Client: The target is a bAvd-like domain-containing protein: MAQYDNLPVFKAIYDLLLEVYQRTRNVPRDLRYTLVQDLKNELLDLMVLVYQANGQREKEPLLRKSLEVFMYVRLRIRLLKDMHHLSIPQFAQLCLKTESISKQLTAWHKYSQKVANEEGKDTETKV

The starting nanobody, numbered sequentially along its chain, is: QVQLQESGGGLVQAGGSLRLSCTTSGLTFSDYVLSWFRQAPGEEREFVGAISWSTGSTDYADSVKGRFTISRDNAKNTFYLQMNSLKTEDTAVYYCAALNLDRFLFNGDLIYWGQGTQVTVSS

Computed backbone of the complex, before any changes:
């Protein structure tokens, strides 16, 4: 079977989504269908963004959007903790995963900016 | 600038006790969680216990509740993991960590790690 996922950050986001499903099963109904739903959808959107960035030559705009979406992911996880819907152990485990994802996305975005700047320099125009 | 350094690891017989220390420096943020994690060979890193700086509350993984206790010595900038009634499954490298909750909206450093200290529990 061919390996469909040579992108470590895609796997990391997928694993975070699975853990969010597991940790939010018992969250109150009103939050489950609002805050938690938005969190899950943002993680799905993030997976699509990084998958698309992997397949595109012009990666920087997709990776910039990925970082923006990831900010909402981190905020919603913190809100769940602050509202006492994640225990400290659960929150710490999610932080471990989010730090791994953050480092990978940030590094990839920085590299994509370097590539974009070199291409802009080759076609230099007045900016 | 944030540095964490573990000490106190070693070899101990099952049923015994051990106290790990984590000396901290450079913790200038106002909202953080001080934590212990552990990692056995071939396993993922797992949460052991934590203390919230802002509330002082502690919490522990189910596998260690009642056996492990976290405490602080503010004068020494040190926090401890007291491990009692040790079992062979507690064998792991133990890491202390500081989770910087002031910075959670920024990409980058949420977690600062120590280097780890080996704990081996023999039967």
């Amino acid at each position: 079977m061919a390996q469909y996922d040579n992108l470590p950050v895609f796997k990391a986001i997928y694993d975070l989504l699975l853990e969010v499903y597991q940790r939010t099963r018992n969250v109150p109904r009103d939050l489950r269908y609002t805050l938690v739903q938005d969190l899950k959808n943002e993680l799905l959107d993030l997976m699509v963004l990084v998958y698309q960035a992997n397949g595109q030559r012009e990666k920087e705009p997709l990776l910039r959007k990925s970082l923006e979406v990831f900010m909402y992911v981190r905020l919603r996880i913190r809100l769940l903790k602050d509202m006492h819907h994640l225990s400290i152990p659960q929150f710490a485990q999610l932080c471990l995963k989010t730090e791994s994802i953050s480092k990978q996305l940030t590094a990839w975005h920085k590299y994509s900016q370097k590539v974009a700047n070199e291409e802009g320099k080759d076609t230099e125009t007045k900016v | 600038q944030v540095q964490l350094q573990e000490s106190g690891g070693g070899l101990v017989q099952a049923g015994g006790s051990l106290r790990l220390s984590c000396t901290t420096s450079g913790l200038t943020f106002s909202d953080y969680v001080l934590s212990w994690f552990r990692q056995a060979p071939g396993e993922e890193r797992e949460f052991v216990g934590a203390i919230s700086w802002s509330t002082g509350s502690t919490d522990y993984a189910d596998s260690v509740k009642g056996r492990f206790t976290i405490s602080r010595d503010n004068a020494k900038n040190t926090f401890y993991l007291q491990m009692n009634s040790l079992k062979t499954e507690d064998t792991a490298v133990y890491y202390c960590a500081a989770l910087n909750l002031d910075r959670f909206l920024f990409n980058g450093d949420l977690i600062y790690w120590g280097q780890g200290t080996q704990v081996t529990v023999s039967s």

Consultant: Every structure and binding effect discussed here is computed, not measured.

Client: Is the target predicted to be bound less tightly after the nanobody edits S57→L and L110→E?

Consultant: No, about equally tightly by prediction, so the starting design stays the parent. Position 57 in CDR2 has no steady contact either way. In CDR3, L110 packs on target C95, whereas E110 lies against target R74 and hydrogen bonds to T98. Framework W113 also gains a hydrogen bond to target E99. The new polar contacts may offset the lost hydrophobic one.

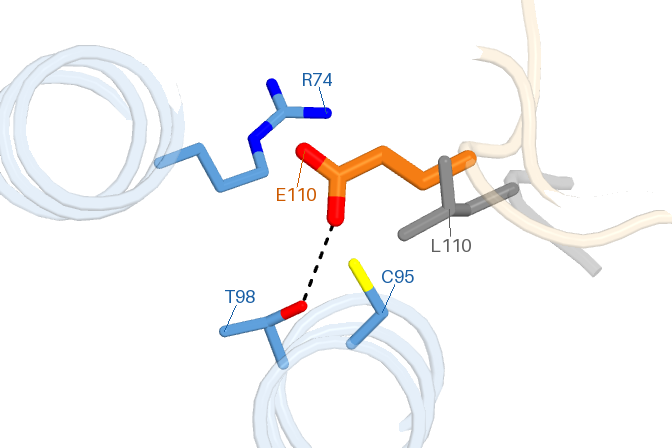
L110→E beside target R74, C95 and T98, with the old side chain gray, the new one orange and target residues blue. These views use one predicted model apiece and draw its polar contacts as dashes; the description keeps to bonds found in a majority of the models.

Client: Should F104→Y with G108→A, both in CDR3, be avoided?

Consultant: Not necessarily; the pair is predicted to be neutral and is not kept. F104 packs on target L75 and R78, with a backbone hydrogen bond to R74. Y104 rests against R74, R78, F91 and C95 and hydrogen bonds to T98, so the site seems to accept another aromatic ring. Position 108 only grazes the target either way.

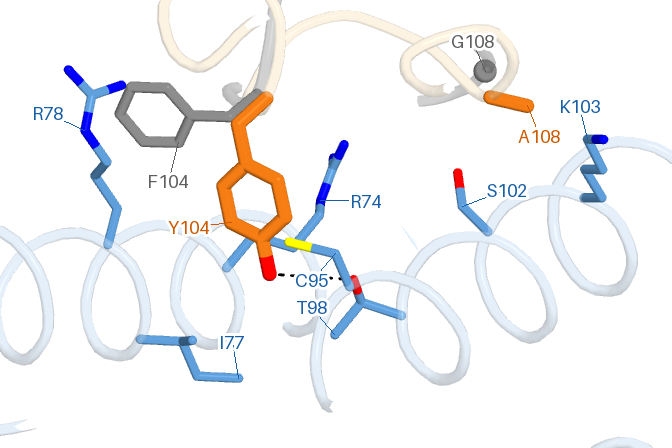
F104→Y and G108→A near target R74, R78, C95 and T98.

Client: Predict the consequence of F106→L for target engagement.

Consultant: Probably no change, and the parent stands. F106 in CDR3 makes a backbone hydrogen bond to target R74, while L106 has no lasting contact. Apparently neither that bond nor the ring matters much.

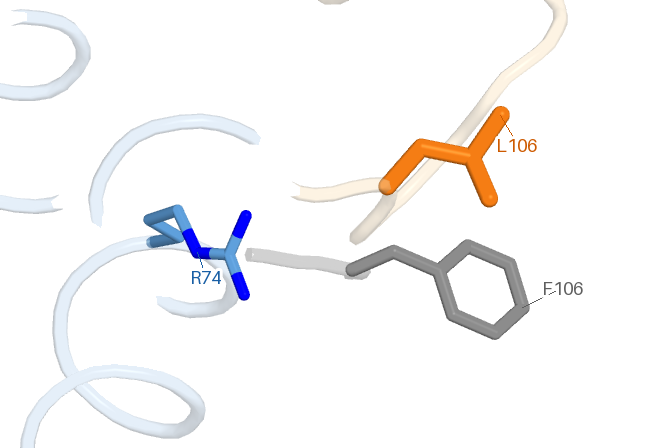
F106→L with target R74.

Client: Is complex formation favoured or disfavoured by D31→Y, L99→W, N107→W and I111→K together?

Consultant: Disfavoured, in the prediction. In the parent, D31 in CDR1 forms a salt bridge with target R78. In CDR3, L99 packs on target A92 and C95, I111 packs on C95, L96 and E99, and N107 only brushes the surface. The variant has no reliable pose. Bulk at 99 or charge at 111 could spoil the hydrophobic fit, but no edit can be singled out.

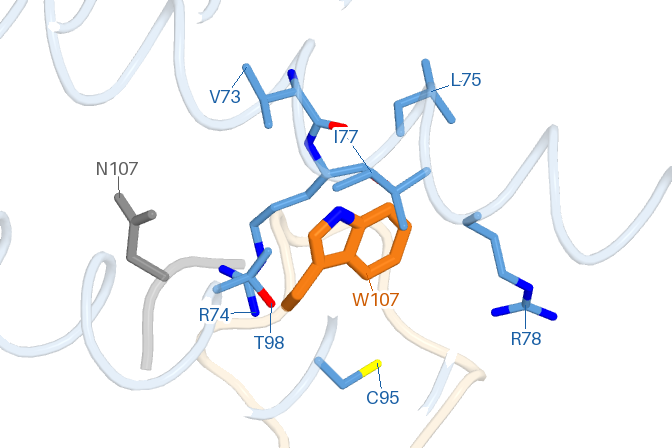
N107→W laid onto the parent's pose, near target R74, L75, I77 and R78.

Client: Would L99→K with L105→M be a step backward for this binder?

Consultant: Yes, predicted binding worsens greatly, and the pair is dropped. These CDR3 leucines cover nonpolar spots, L99 on target A92 and C95, and L105 on target L75. The variant cannot be placed with confidence. Burying a lysine's charge seems costlier than the mild switch to methionine, though the two are not separated.

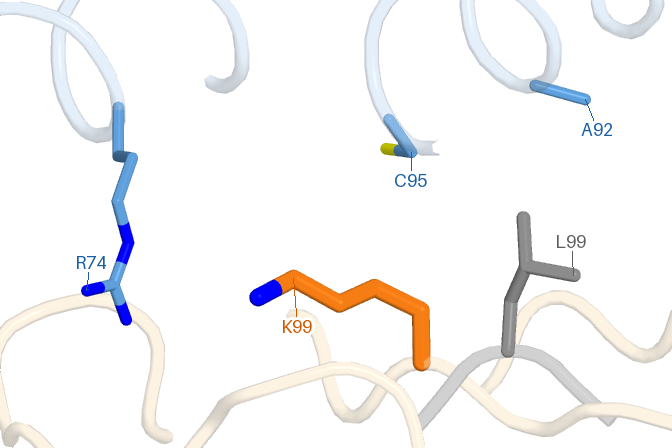
L99→K with target R74, A92 and C95.

Client: Is the variant with L101→Y, F104→M, G108→Y and I111→L predicted to bind weaker than the parent, or stronger?

Consultant: Weaker, by prediction. In the parent, L101 packs on target R78 and F91 and hydrogen bonds to R78 through its backbone. These CDR3 edits enlarge it, remove the neighbouring F104 ring, add bulk at 108 and reshape I111. With no dependable pose, I can only suggest that the loop fits the helices less well.

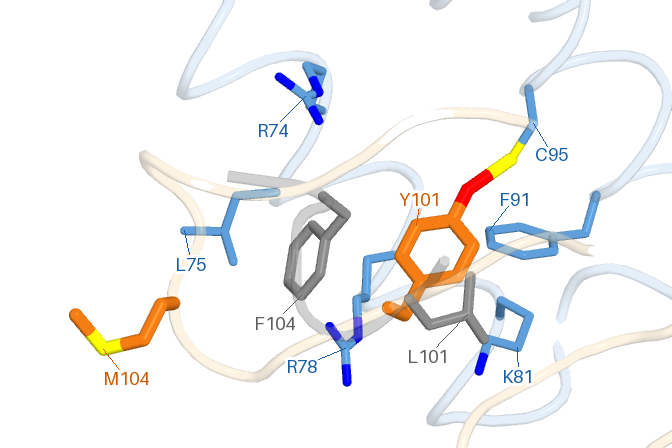
L101→Y and F104→M among target R74, L75, R78 and F91.

Client: Is the target expected to be bound less tightly after S57→F, L101→W, F104→M and F106→Y?

Consultant: Yes, less tightly by prediction, and the pose is again uncertain. S57 has no steady contact, and F106 has already proved replaceable. Suspicion therefore falls on L101 and F104, which flank target R78. As in the previous round, an aromatic at 101 accompanies methionine at 104, so either could be responsible.

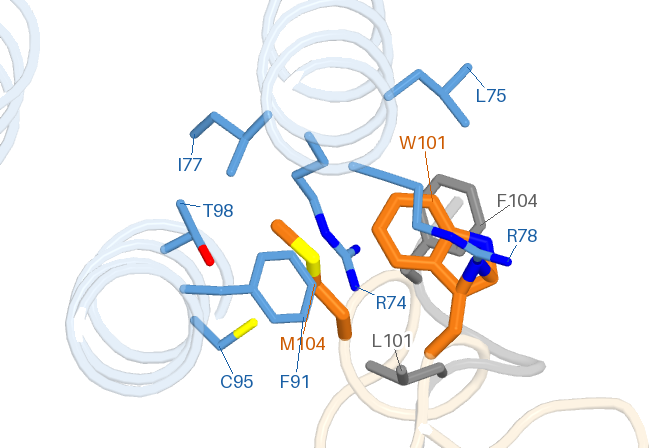
L101→W and F104→M among target R74, L75, R78 and F91.

Client: Should D31→E be avoided?

Consultant: Not necessarily; it is computed to be neutral, and the parent is unchanged. The longer acid loses the salt bridge to target R78 and finds no other steady partner, while binder F104 shifts from target L75 to C95. That salt bridge appears dispensable.

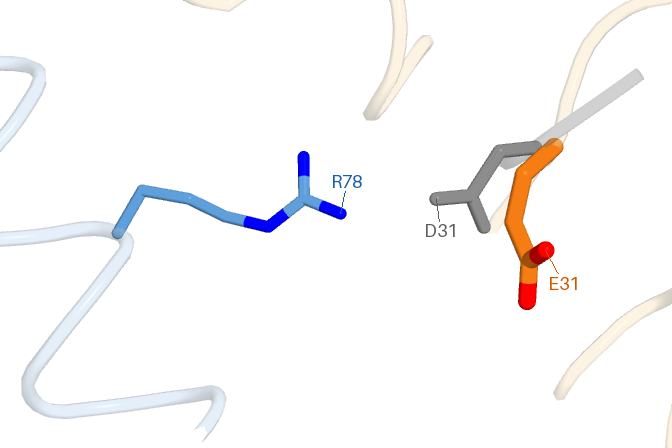
D31→E with target R78.

Client: Predict the consequence of D31→G and D109→N for target engagement.

Consultant: Probably weaker engagement, so neither is kept. Glycine removes the salt bridge to target R78, and asparagine removes a CDR3 charge close to the like-charged target E99. The first bond seemed dispensable and the second edit should ease repulsion, so the parent's contacts don't explain the loss. The variant offers no trustworthy pose.

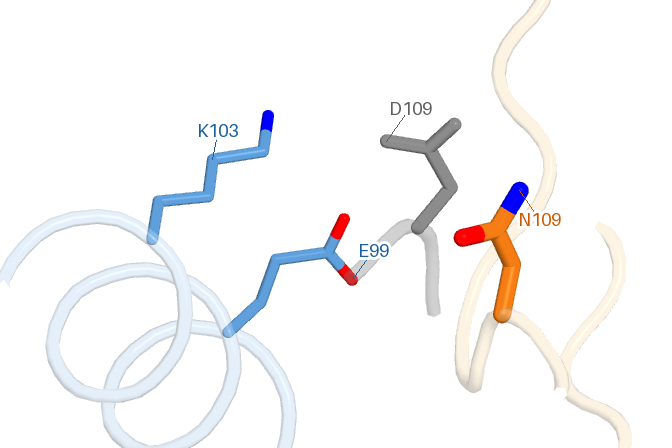
D109→N near target E99 and K103.

Client: Is complex formation favoured or disfavoured by D59→I, L101→E, L110→N and I111→T?

Consultant: Strongly disfavoured in the prediction, with no convincing pose. D59 in CDR2 normally rests on target I88 and P89. The other edits turn hydrophobic CDR3 residues polar where they cover target F91, C95 and L96. Stripping so much nonpolar surface at once is a plausible cause.

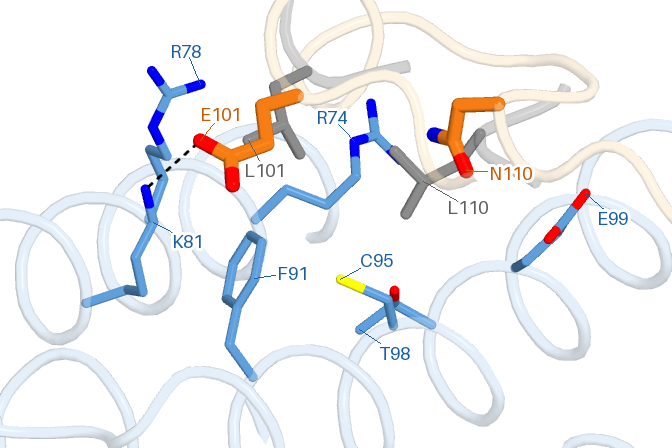
L101→E and L110→N near target R78, F91, C95 and T98.

Client: Would V33→Y with G108→D be a step backward?

Consultant: No, it is a large predicted step forward, and this becomes the parent. V33 in CDR1 hardly reaches target I88, whereas Y33 packs on K81, I88 and F91 and hydrogen bonds to K81. Its ring suits that nonpolar patch, and its hydroxyl suits the lysine. Framework F47 and W113 also gain hydrogen bonds to target Q93 and E99, respectively. D108 has no steady contact here, so tyrosine is the likelier cause, though it is not tested alone.

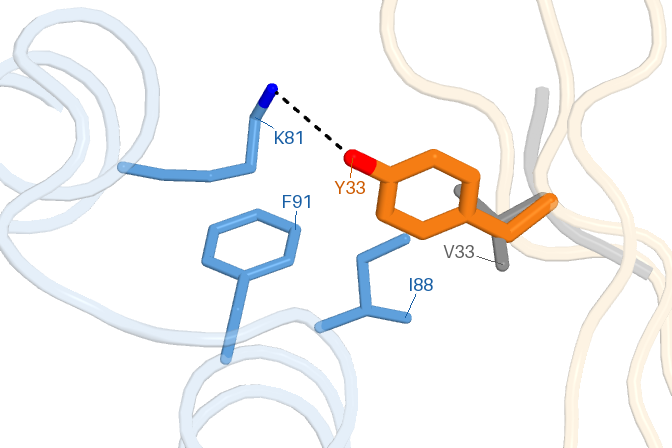
V33→Y with target K81, I88 and F91.

Client: Is the L105→D and I111→T variant predicted to bind weaker than this new parent, or stronger?

Consultant: Weaker, as modelled, so it is set aside. L105 packs on target M71 and L75, but D105 merely skims R74. T111 hydrogen bonds to target E99, giving up the isoleucine's packing on C95, L96 and E99. Binder Y33 also loses its packing on K81 and F91. The new hydrogen bonds seem a poor trade for the hydrophobic contact.

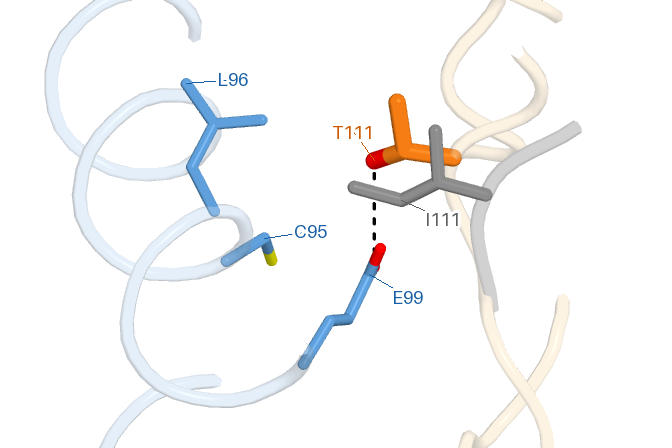
I111→T with target C95, L96 and E99.

Client: Is the target predicted to be bound less tightly after D59→A and D102→E?

Consultant: No, about equally tightly by prediction, and the parent stays. A59 still touches target I88 but no longer P89. In CDR3, D102 only grazes target R78, and E102 has no steady contact. Binder Y33 loses its packing on K81 without evident cost. Position 59 does not seem to need its charge.

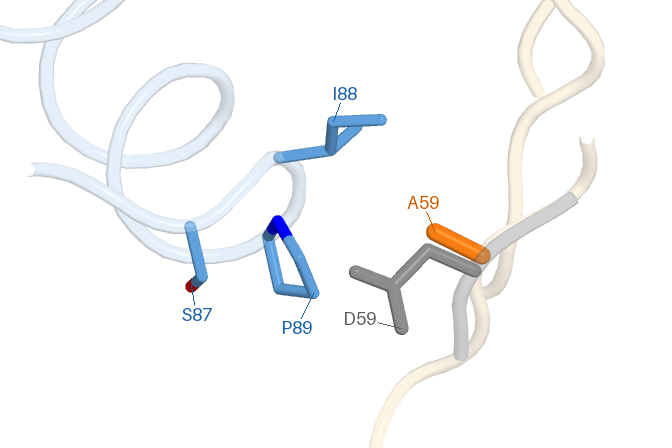
D59→A beside target S87, I88 and P89.

Client: Should R103→G be avoided?

Consultant: No, it boosts predicted binding and is carried forward. R103 in CDR3 has no steady contact, while G103 makes a backbone hydrogen bond to target R74. Its neighbours gain packing too: L101 on target K81, F104 on C95 and L105 on R78, although W113 loses its bond to E99. Glycine may let the loop settle closer, and removing a positive charge may help beside this basic patch.

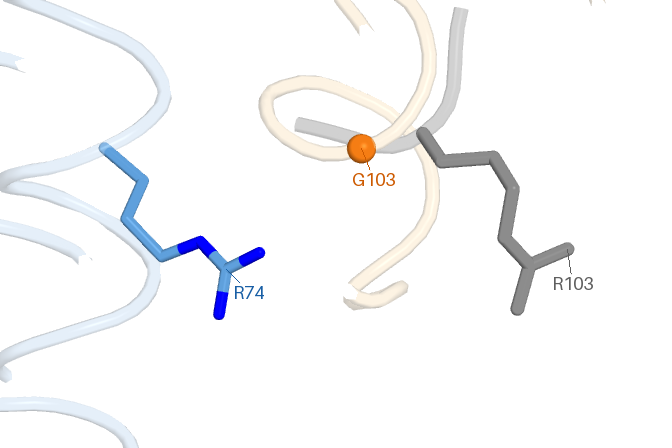
R103→G with target R74.

Client: Predict the consequence of F104→I for target engagement.

Consultant: Probably weaker engagement, so phenylalanine stays. In this parent, F104 nestles among target R74, I77, R78, F91 and C95. I104 reaches only the arginines, and binder L105 and L110 lose packing as well. With tyrosine tolerated and methionine found only in variants predicted to be weaker, I infer that the site wants an aromatic ring, not just any hydrophobic group.

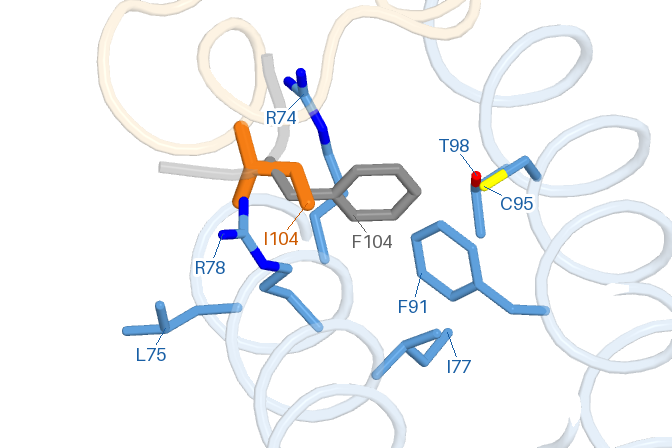
F104→I among target R74, I77, R78, F91 and C95.

Client: Is complex formation favoured or disfavoured by F29→A, S57→R, N107→Y and D108→G?

Consultant: Favoured in the prediction, and all four are kept. Position 29 in CDR1 has no steady contact either way, and R57 just brushes target I88. In this parent, N107 packs on target M71, and both N107 and the D108 backbone hydrogen bond to R74. Y107 and G108 only graze R74. Binder G103 loses its bond to R74 too, while W113 regains its bond to E99. These contacts don't explain the gain, and no single edit earns the credit.

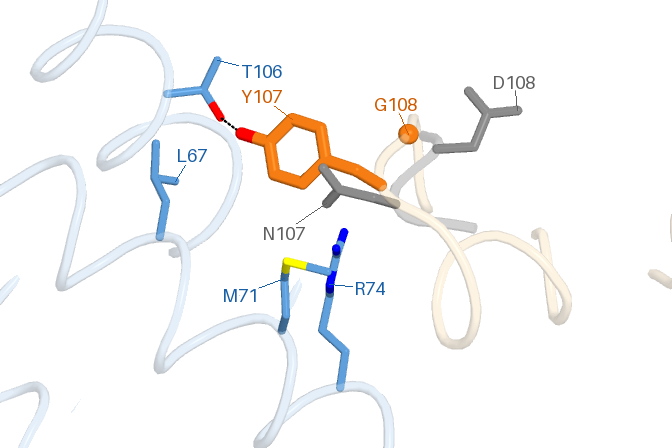
N107→Y and D108→G near target L67, M71, R74 and T106.

Client: Which design is best overall?

Consultant: That one, which is predicted to bind far better than the start, with a confidently modelled interface. It carries F29→A, V33→Y, S57→R, R103→G and N107→Y, with position 108 back to glycine: QVQLQESGGGLVQAGGSLRLSCTTSGLTASDYYLSWFRQAPGEEREFVGAISWSTGRTDYADSVKGRFTISRDNAKNTFYLQMNSLKTEDTAVYYCAALNLDGFLFYGDLIYWGQGTQVTVSS

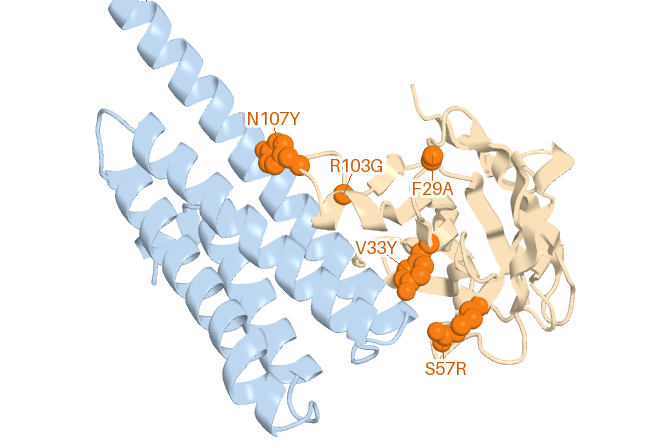
The whole final complex, with the target pale blue, the binder pale orange and side chains that differ from the start as orange spheres.

Client: What does this target want from a binder?

Consultant: The predictions favour hydrophobic cover across its helices. They point to an aromatic ring at binder position 104, between target R74, R78, F91 and C95, and tyrosine at 33, against K81, I88 and F91. Aliphatic side chains fill in around them: L99 on target A92 and C95, L101 on K81 and F91, L105 on R78, and I111 on C95, L96 and E99. Framework F37, F47 and W113 extend the cover over target P89, A92 and L96.

Glycine is favoured over arginine at binder position 103. Polar contacts add to the packing, with the L101 backbone and D102 engaging target R78 and W113 bonding to E99, while positions 57, 59, 106 and 110 tolerate some change. The predictions argue against losing the ring at 104. Less firmly, since those edits come in groups, they discourage charged or polar residues at 99, 101, 105 and 111, and bulky aromatics at 99 and 101.